Biochemist: The target is a bacterial ABM domain-containing protein, and the binder is a nanobody, numbered sequentially along its chain.

Target: MSNPLNEVAYCVEYFYAKPGFRDQLVQSLLKLVEPTRAEPGCLQYDLLQDQKDENLIILLVKFKNIELMNKHEHQAFVKAFAENEMKKYCEKLIWNDALGISK

Starting nanobody: EVQLVESGGGLVQAGDSLRLSCTASGRIHSFAVVAWFRQAPGKEREFVSVIMSGVGIRDYADSVRGRFSISADSAKNTVYLQMNSLKPEDTAVYYCAVSRSFDPALLRRREFYDHWGQGTQVTVSS

Here is the predicted structure of the unmutated complex.
Amino acid sequence: MSNPLNEVAYCVEYFYAKPGFRDQLVQSLLKLVEPTRAEPGCLQYDLLQDQKDENLIILLVKFKNIELMNKHEHQAFVKAFAENEMKKYCEKLIWNDALGISK
Amino acid sequence: EVQLVESGGGLVQAGDSLRLSCTASGRIHSFAVVAWFRQAPGKEREFVSVIMSGVGIRDYADSVRGRFSISADSAKNTVYLQMNSLKPEDTAVYYCAVSRSFDPALLRRREFYDHWGQGTQVTVSS
Repeated sequence: MSNPLNEVAYCVEYFYAKPGFRDQLVQSLLKLVEPTRAEPGCLQYDLLQDQKDENLIILLVKFKNIELMNKHEHQAFVKAFAENEMKKYCEKLIWNDALGISK
Repeated sequence: EVQLVESGGGLVQAGDSLRLSCTASGRIHSFAVVAWFRQAPGKEREFVSVIMSGVGIRDYADSVRGRFSISADSAKNTVYLQMNSLKPEDTAVYYCAVSRSFDPALLRRREFYDHWGQGTQVTVSS
């Protein structure tokens, strides 16, 4: 395997909204999109609606490397989302870190 | 892969305090849930405390509430357990653990946690 510190870092995040709070969760997550896409390390940051579960919102994240992804996750605006909105609107969150295997 | 290293254990007398540290190597998601569990000889590993540092959520087992406090220093990638007014029944190996998911219904369950440290011994004499 290549050195993972230099490899593109992927994360797929599954946000499950609390019943009745889907719209608030989406609006909160949308606030993260443009600031994240403006980060030099960000290669992809897409917010998606699951087609079957209206309360499941999916976030596709891709950064130039794991160091830049970690730096993003410690940005003040990301911490603000976690502290102010996630516990109000999100029932649970699951994430998968991944490495690319197709080129 | 995340590796967790606990430290700060030792032998103390009842009424003393100890501060345990759990330092992680590798990536921990900003929403990760970090917990302390403990295991006394002949007993099952039991929940002690949990923090989700990104949301400021803290919880404690009833047996330690008011005596123990959990905190985090994200700059050092470290979670602390301050243990005050220690009692002989607090004697155990203390483990930190981290989950790659957030689910408030499961925070006290040892099966929820994917990665565990090696443990640090705390012994409280009468």

What is the site like?

Structural biologist: It spans target helices carrying N70, E73, A82, M86 and K87, and strands carrying E13, L93, W95 and D97. Every structure and outcome here is computed, not measured. Each step is compared with the reference, the best design so far.

Biochemist: First is S99A in CDR3, where serine grazes target W95. Is it affinity-enhancing, affinity-reducing or neutral?

Structural biologist: Neutral, by prediction, so serine stays. Alanine also grazes W95, suggesting the hydroxyl adds little.

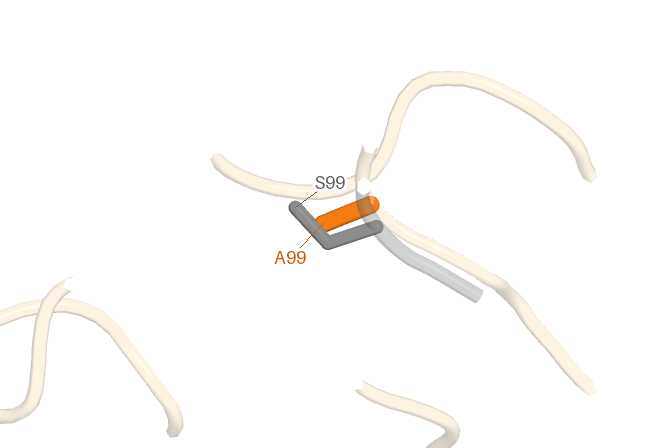
S99A, with no target residue near enough to draw; close-ups show old side chains gray, new ones orange and target residues blue. In every panel, a dashed line is a polar contact in that particular model; the text goes by what most predictions agree on, which may be fewer bonds.

Biochemist: CDR3's F102 packs against target M86 and L93, with a backbone hydrogen bond to L93. What does F102H do to binding?

Structural biologist: Decline, as modelled. No reliable pose emerges, perhaps because polar histidine suits those greasy neighbours poorly.

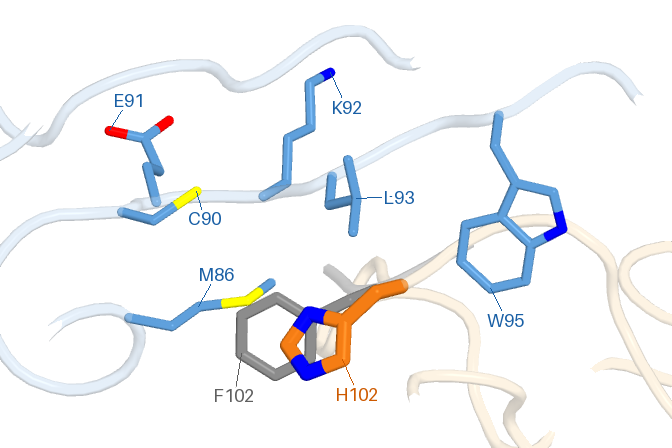
F102H near target M86, L93 and W95.

Biochemist: V33P/F102L changes that phenylalanine and a CDR1 valine with no steady target contact. Is binding diminished?

Structural biologist: No, it is predicted to be enhanced, and this becomes the reference. L102 keeps the backbone bond without the packing, and P33 brushes target W95. Proline may stiffen CDR1, but neither swap is tested alone.

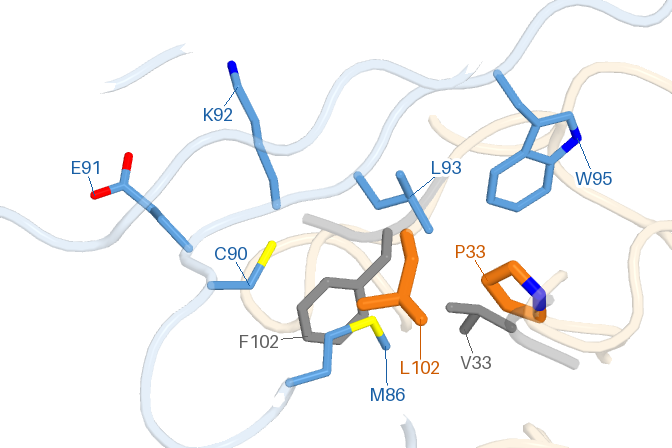
V33P/F102L near target M86, L93 and W95.

Biochemist: Next, P33S/R100Y/D103N. P33 brushes target W95; in CDR3, R100 skims target I94, W95 and N96, and D103 skims K92. Is binding increased, decreased or unchanged?

Structural biologist: Greatly decreased, in the prediction, with no dependable pose. Losing proline's rigidity or either charge could be responsible.

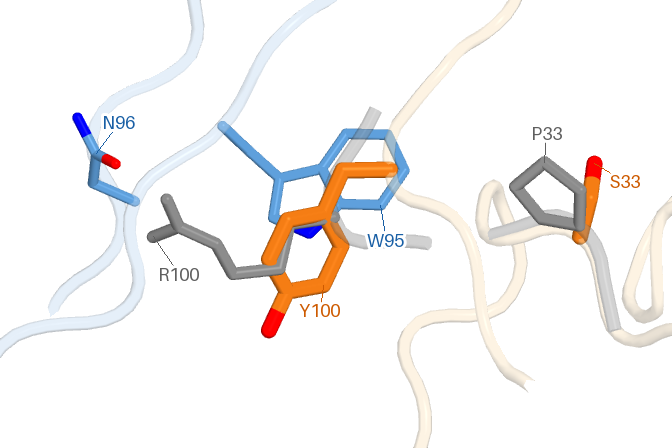
R100Y and P33S, laid onto the earlier pose, near target W95 and N96.

Biochemist: How would R100K fare, at that same lightly touching arginine?

Structural biologist: Likely on par with the reference, which stays. Lysine keeps the positive charge and only grazes target W95, so arginine's head group seems dispensable.

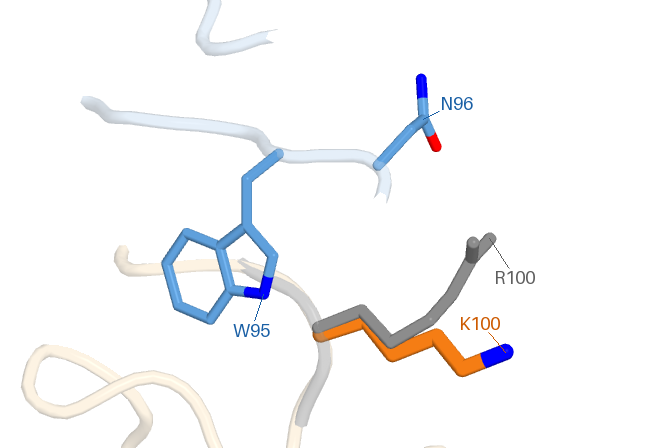
R100K beside target W95 and N96.

Biochemist: CDR1's F31 lies against target V78, A82, M86, L93 and W95, while D103 skims K92. How do you classify F31D/D103G?

Structural biologist: As strongly affinity-reducing, by computation, and the pose is uncertain. Burying a carboxylate in that hydrophobic patch is probably costly, though glycine may also loosen CDR3.

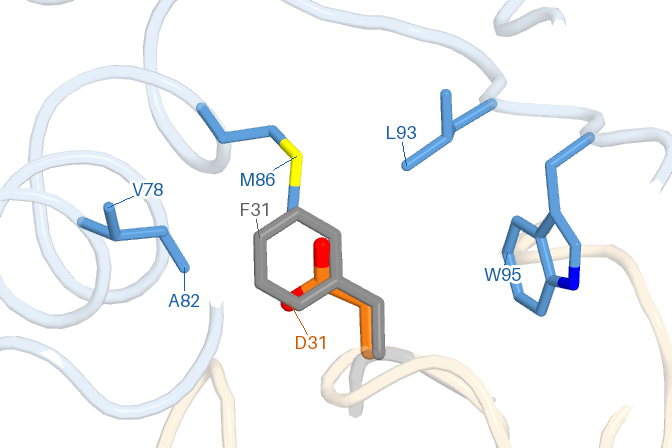
F31D among target V78, A82, M86, L93 and W95.

Biochemist: F31A/G54S changes the same phenylalanine, plus a CDR2 glycine that just reaches target K79, A82 and E83. The consequence?

Structural biologist: Predicted improvement, and both carry forward. A31 packs only against target W95, while S54 forms a backbone hydrogen bond with target E83. The large ring is apparently unnecessary, though either swap could supply the gain.

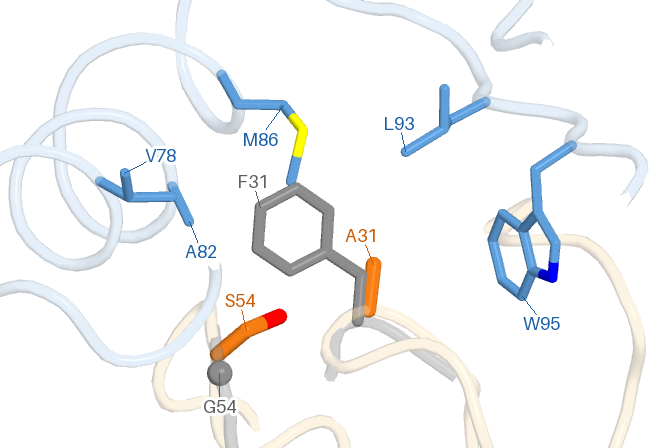
F31A/G54S with target A82, M86, L93 and W95.

Biochemist: P33 brushes target W95, and CDR2's V55 rests on target A82 and hydrogen-bonds through backbone to K87. Does P33F/V55R diminish binding?

Structural biologist: Yes, severely, as modelled, leaving no trustworthy pose. Both residues grow and may crowd the interface, and arginine could repel K87.

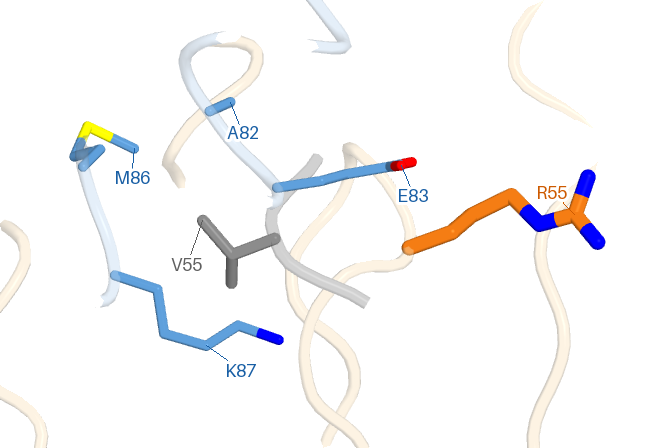
V55R, laid onto the earlier pose, near target A82, E83, M86 and K87.

Biochemist: CDR1's A32 packs against target W95. Which way does A32M move binding?

Structural biologist: Down, by prediction. Methionine still meets W95, and backbone bonds to target N70 and W95 appear elsewhere. But binder R27 loses its bond to N70, and CDR2 loses contacts with target K87. The longer side chain probably shifts the nanobody's seating.

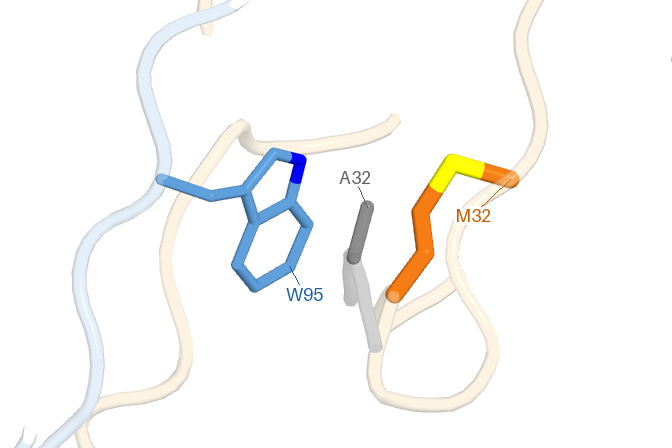
A32M against target W95.

Biochemist: CDR1's S30 packs against target E73 and hydrogen-bonds to it through backbone. How would S30P fare?

Structural biologist: Likely worse than the reference. The packing survives but the bond goes, plausibly because proline has no backbone NH to donate.

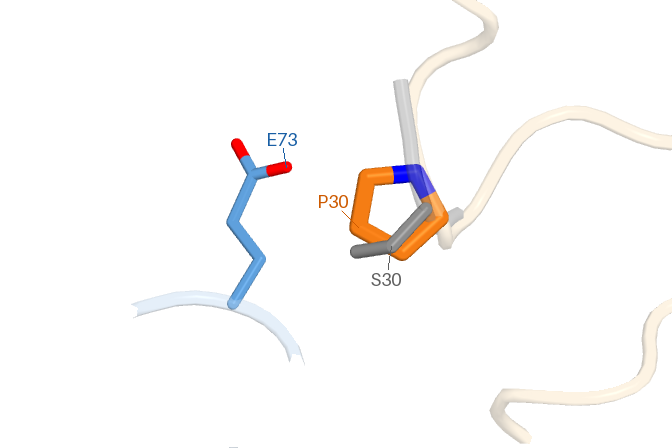
S30P beside target E73.

Biochemist: And how would you class E111G, at a CDR3 glutamate with no steady target contact?

Structural biologist: Computationally neutral, so glutamate stays. Glycine makes no lasting contact either, which presumably explains it.

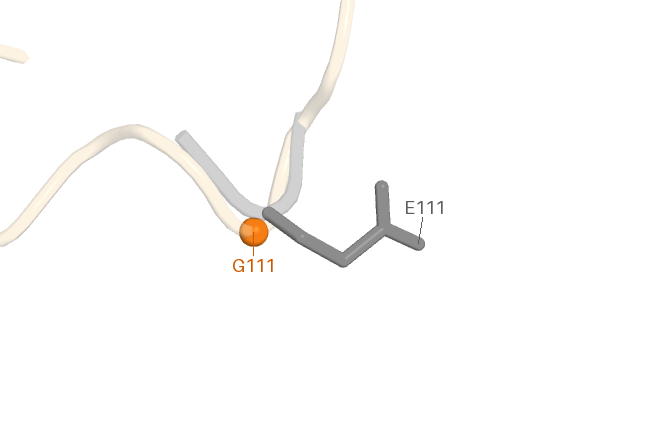
E111G, with no target residue near enough to draw.

Biochemist: S30H/P33F replaces the serine bonded to target E73 and the proline brushing target W95. What follows for binding?

Structural biologist: A steep predicted decline, without a credible pose. Both variants containing F33 fare badly, hinting at limited room, but neither isolates it.

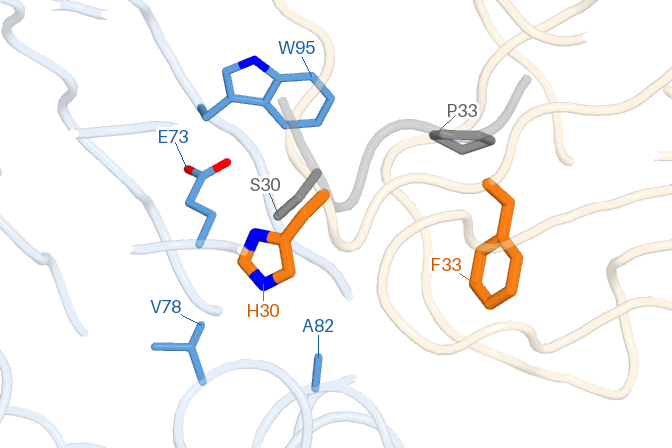
S30H/P33F near target E73, V78, A82 and W95.

Biochemist: CDR3's P104 makes only glancing contact with target E91. Is binding diminished by P104F?

Structural biologist: No, the model has it enhanced, giving a new reference. Phenylalanine packs against target M86 and K87, although binder V55 loses its bond to K87. The ring probably covers nonpolar surface that proline cannot reach, including lysine's hydrocarbon stem.

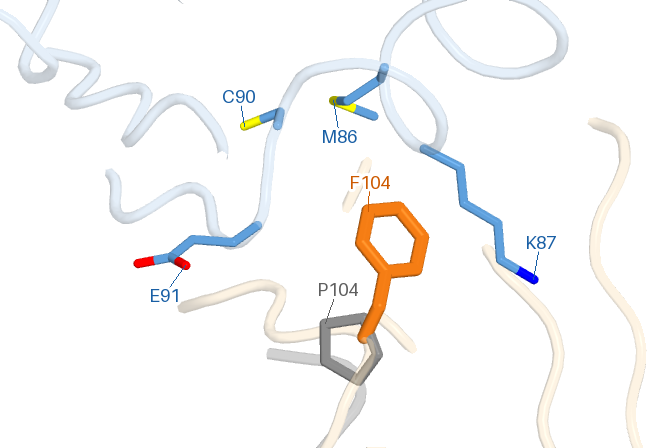
P104F near target M86, K87 and E91.

Biochemist: Now V34M/M52V/R100K. V34 in CDR1 and M52 in CDR2 have no steady target contact, and R100 now makes a backbone hydrogen bond with target W95. Increased, decreased or unchanged?

Structural biologist: Increased, by prediction, and all three are kept. K100 retains that bond, and binder S30 gains another to target E73. M34 and V52 remain out of contact. Since R100K alone was neutral earlier, they may help by repacking the nanobody, but that is inference.

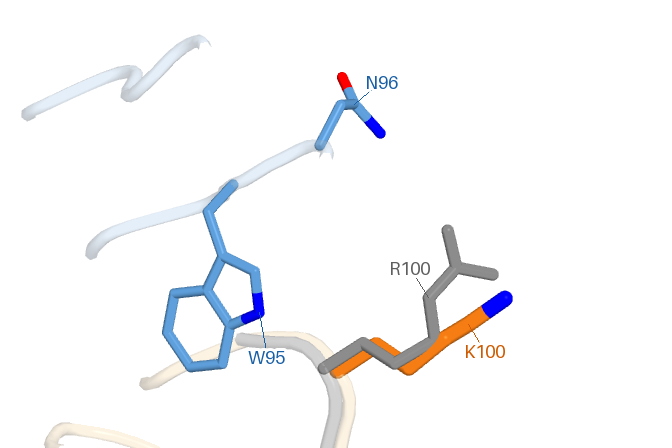
R100K beside target W95 and N96.

Biochemist: A31 meets target W95, and CDR3's S101 meets target I94. F104 now packs against target K87 and E91, with a backbone bond to E91. How would A31V/S101N/F104R fare?

Structural biologist: Likely far worse than the reference. V31 adds contact with target M86 and N101 still meets I94, but R104 loses the packing and backbone bond, and binder S30 loses its extra bond. I suspect the missing ring, though the swaps are not separated.

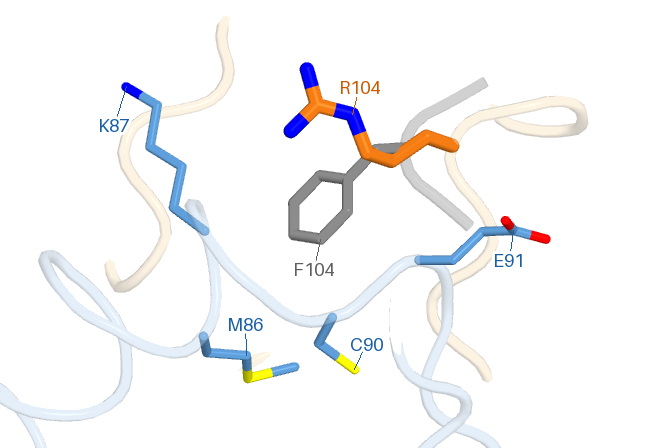
F104R near target M86, K87 and E91.

Biochemist: CDR1's R27 packs against target I66, M69 and D97, hydrogen-bonds to N70, and forms salt bridges with E73 and D97. V55 now rests on target M86. How does R27Y/V55K classify?

Structural biologist: Strongly affinity-reducing, as computed. Y27 keeps I66 and D97 but loses the hydrogen bond and both salt bridges, while K55 packs against target A82 and M86. Removing a positive charge between two acids is a plausible cause, though lysine may contribute.

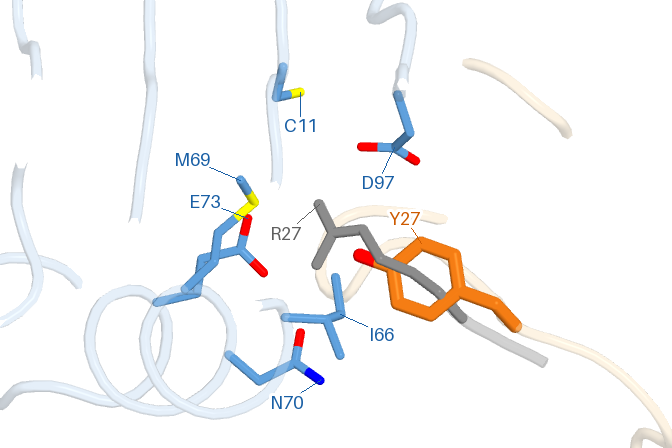
R27Y among target I66, M69, N70, E73 and D97.

Biochemist: Which design is best overall?

Structural biologist: The one carrying F31A/V33P/V34M/M52V/G54S/R100K/F102L/P104F. It is predicted to bind far better than the start, with a confidently modelled interface.

Final nanobody: EVQLVESGGGLVQAGDSLRLSCTASGRIHSAAPMAWFRQAPGKEREFVSVIVSSVGIRDYADSVRGRFSISADSAKNTVYLQMNSLKPEDTAVYYCAVSKSLDFALLRRREFYDHWGQGTQVTVSS

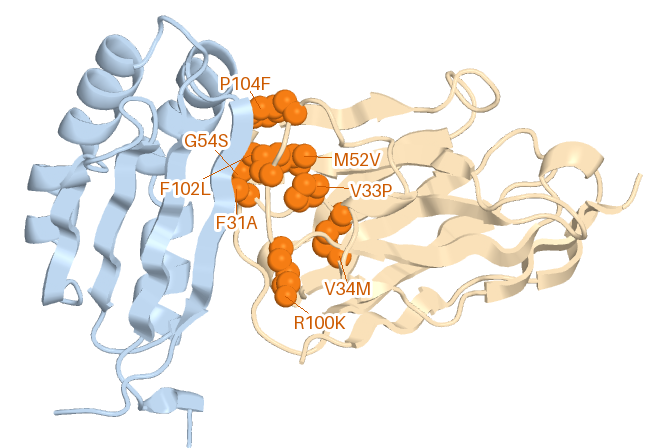
The final complex, with the target pale blue, the binder pale orange and side chains that differ from the start as orange spheres.

Biochemist: So what does this target want?

Structural biologist: In CDR1, the predictions favor arginine at 27 between target E73 and D97, and serine at 30 bonding to E73. Alanines at 31 and 32 sit against target W95, with proline at 33. H29 bonds to target E13 but is never varied. CDR2's small, nonpolar V55 rests on target M86.

CDR3 follows the target's strand, with backbone bonds from K100, L102 and F104 to target W95, L93 and E91. The clearest single gain is an aromatic ring at 104.

The predictions disfavor proline at 30, methionine at 32 and histidine at 102. On the weaker evidence of combined swaps, they also argue against an acid at 31, bulk at 33, positive charge at 55 or 104, and giving up R27.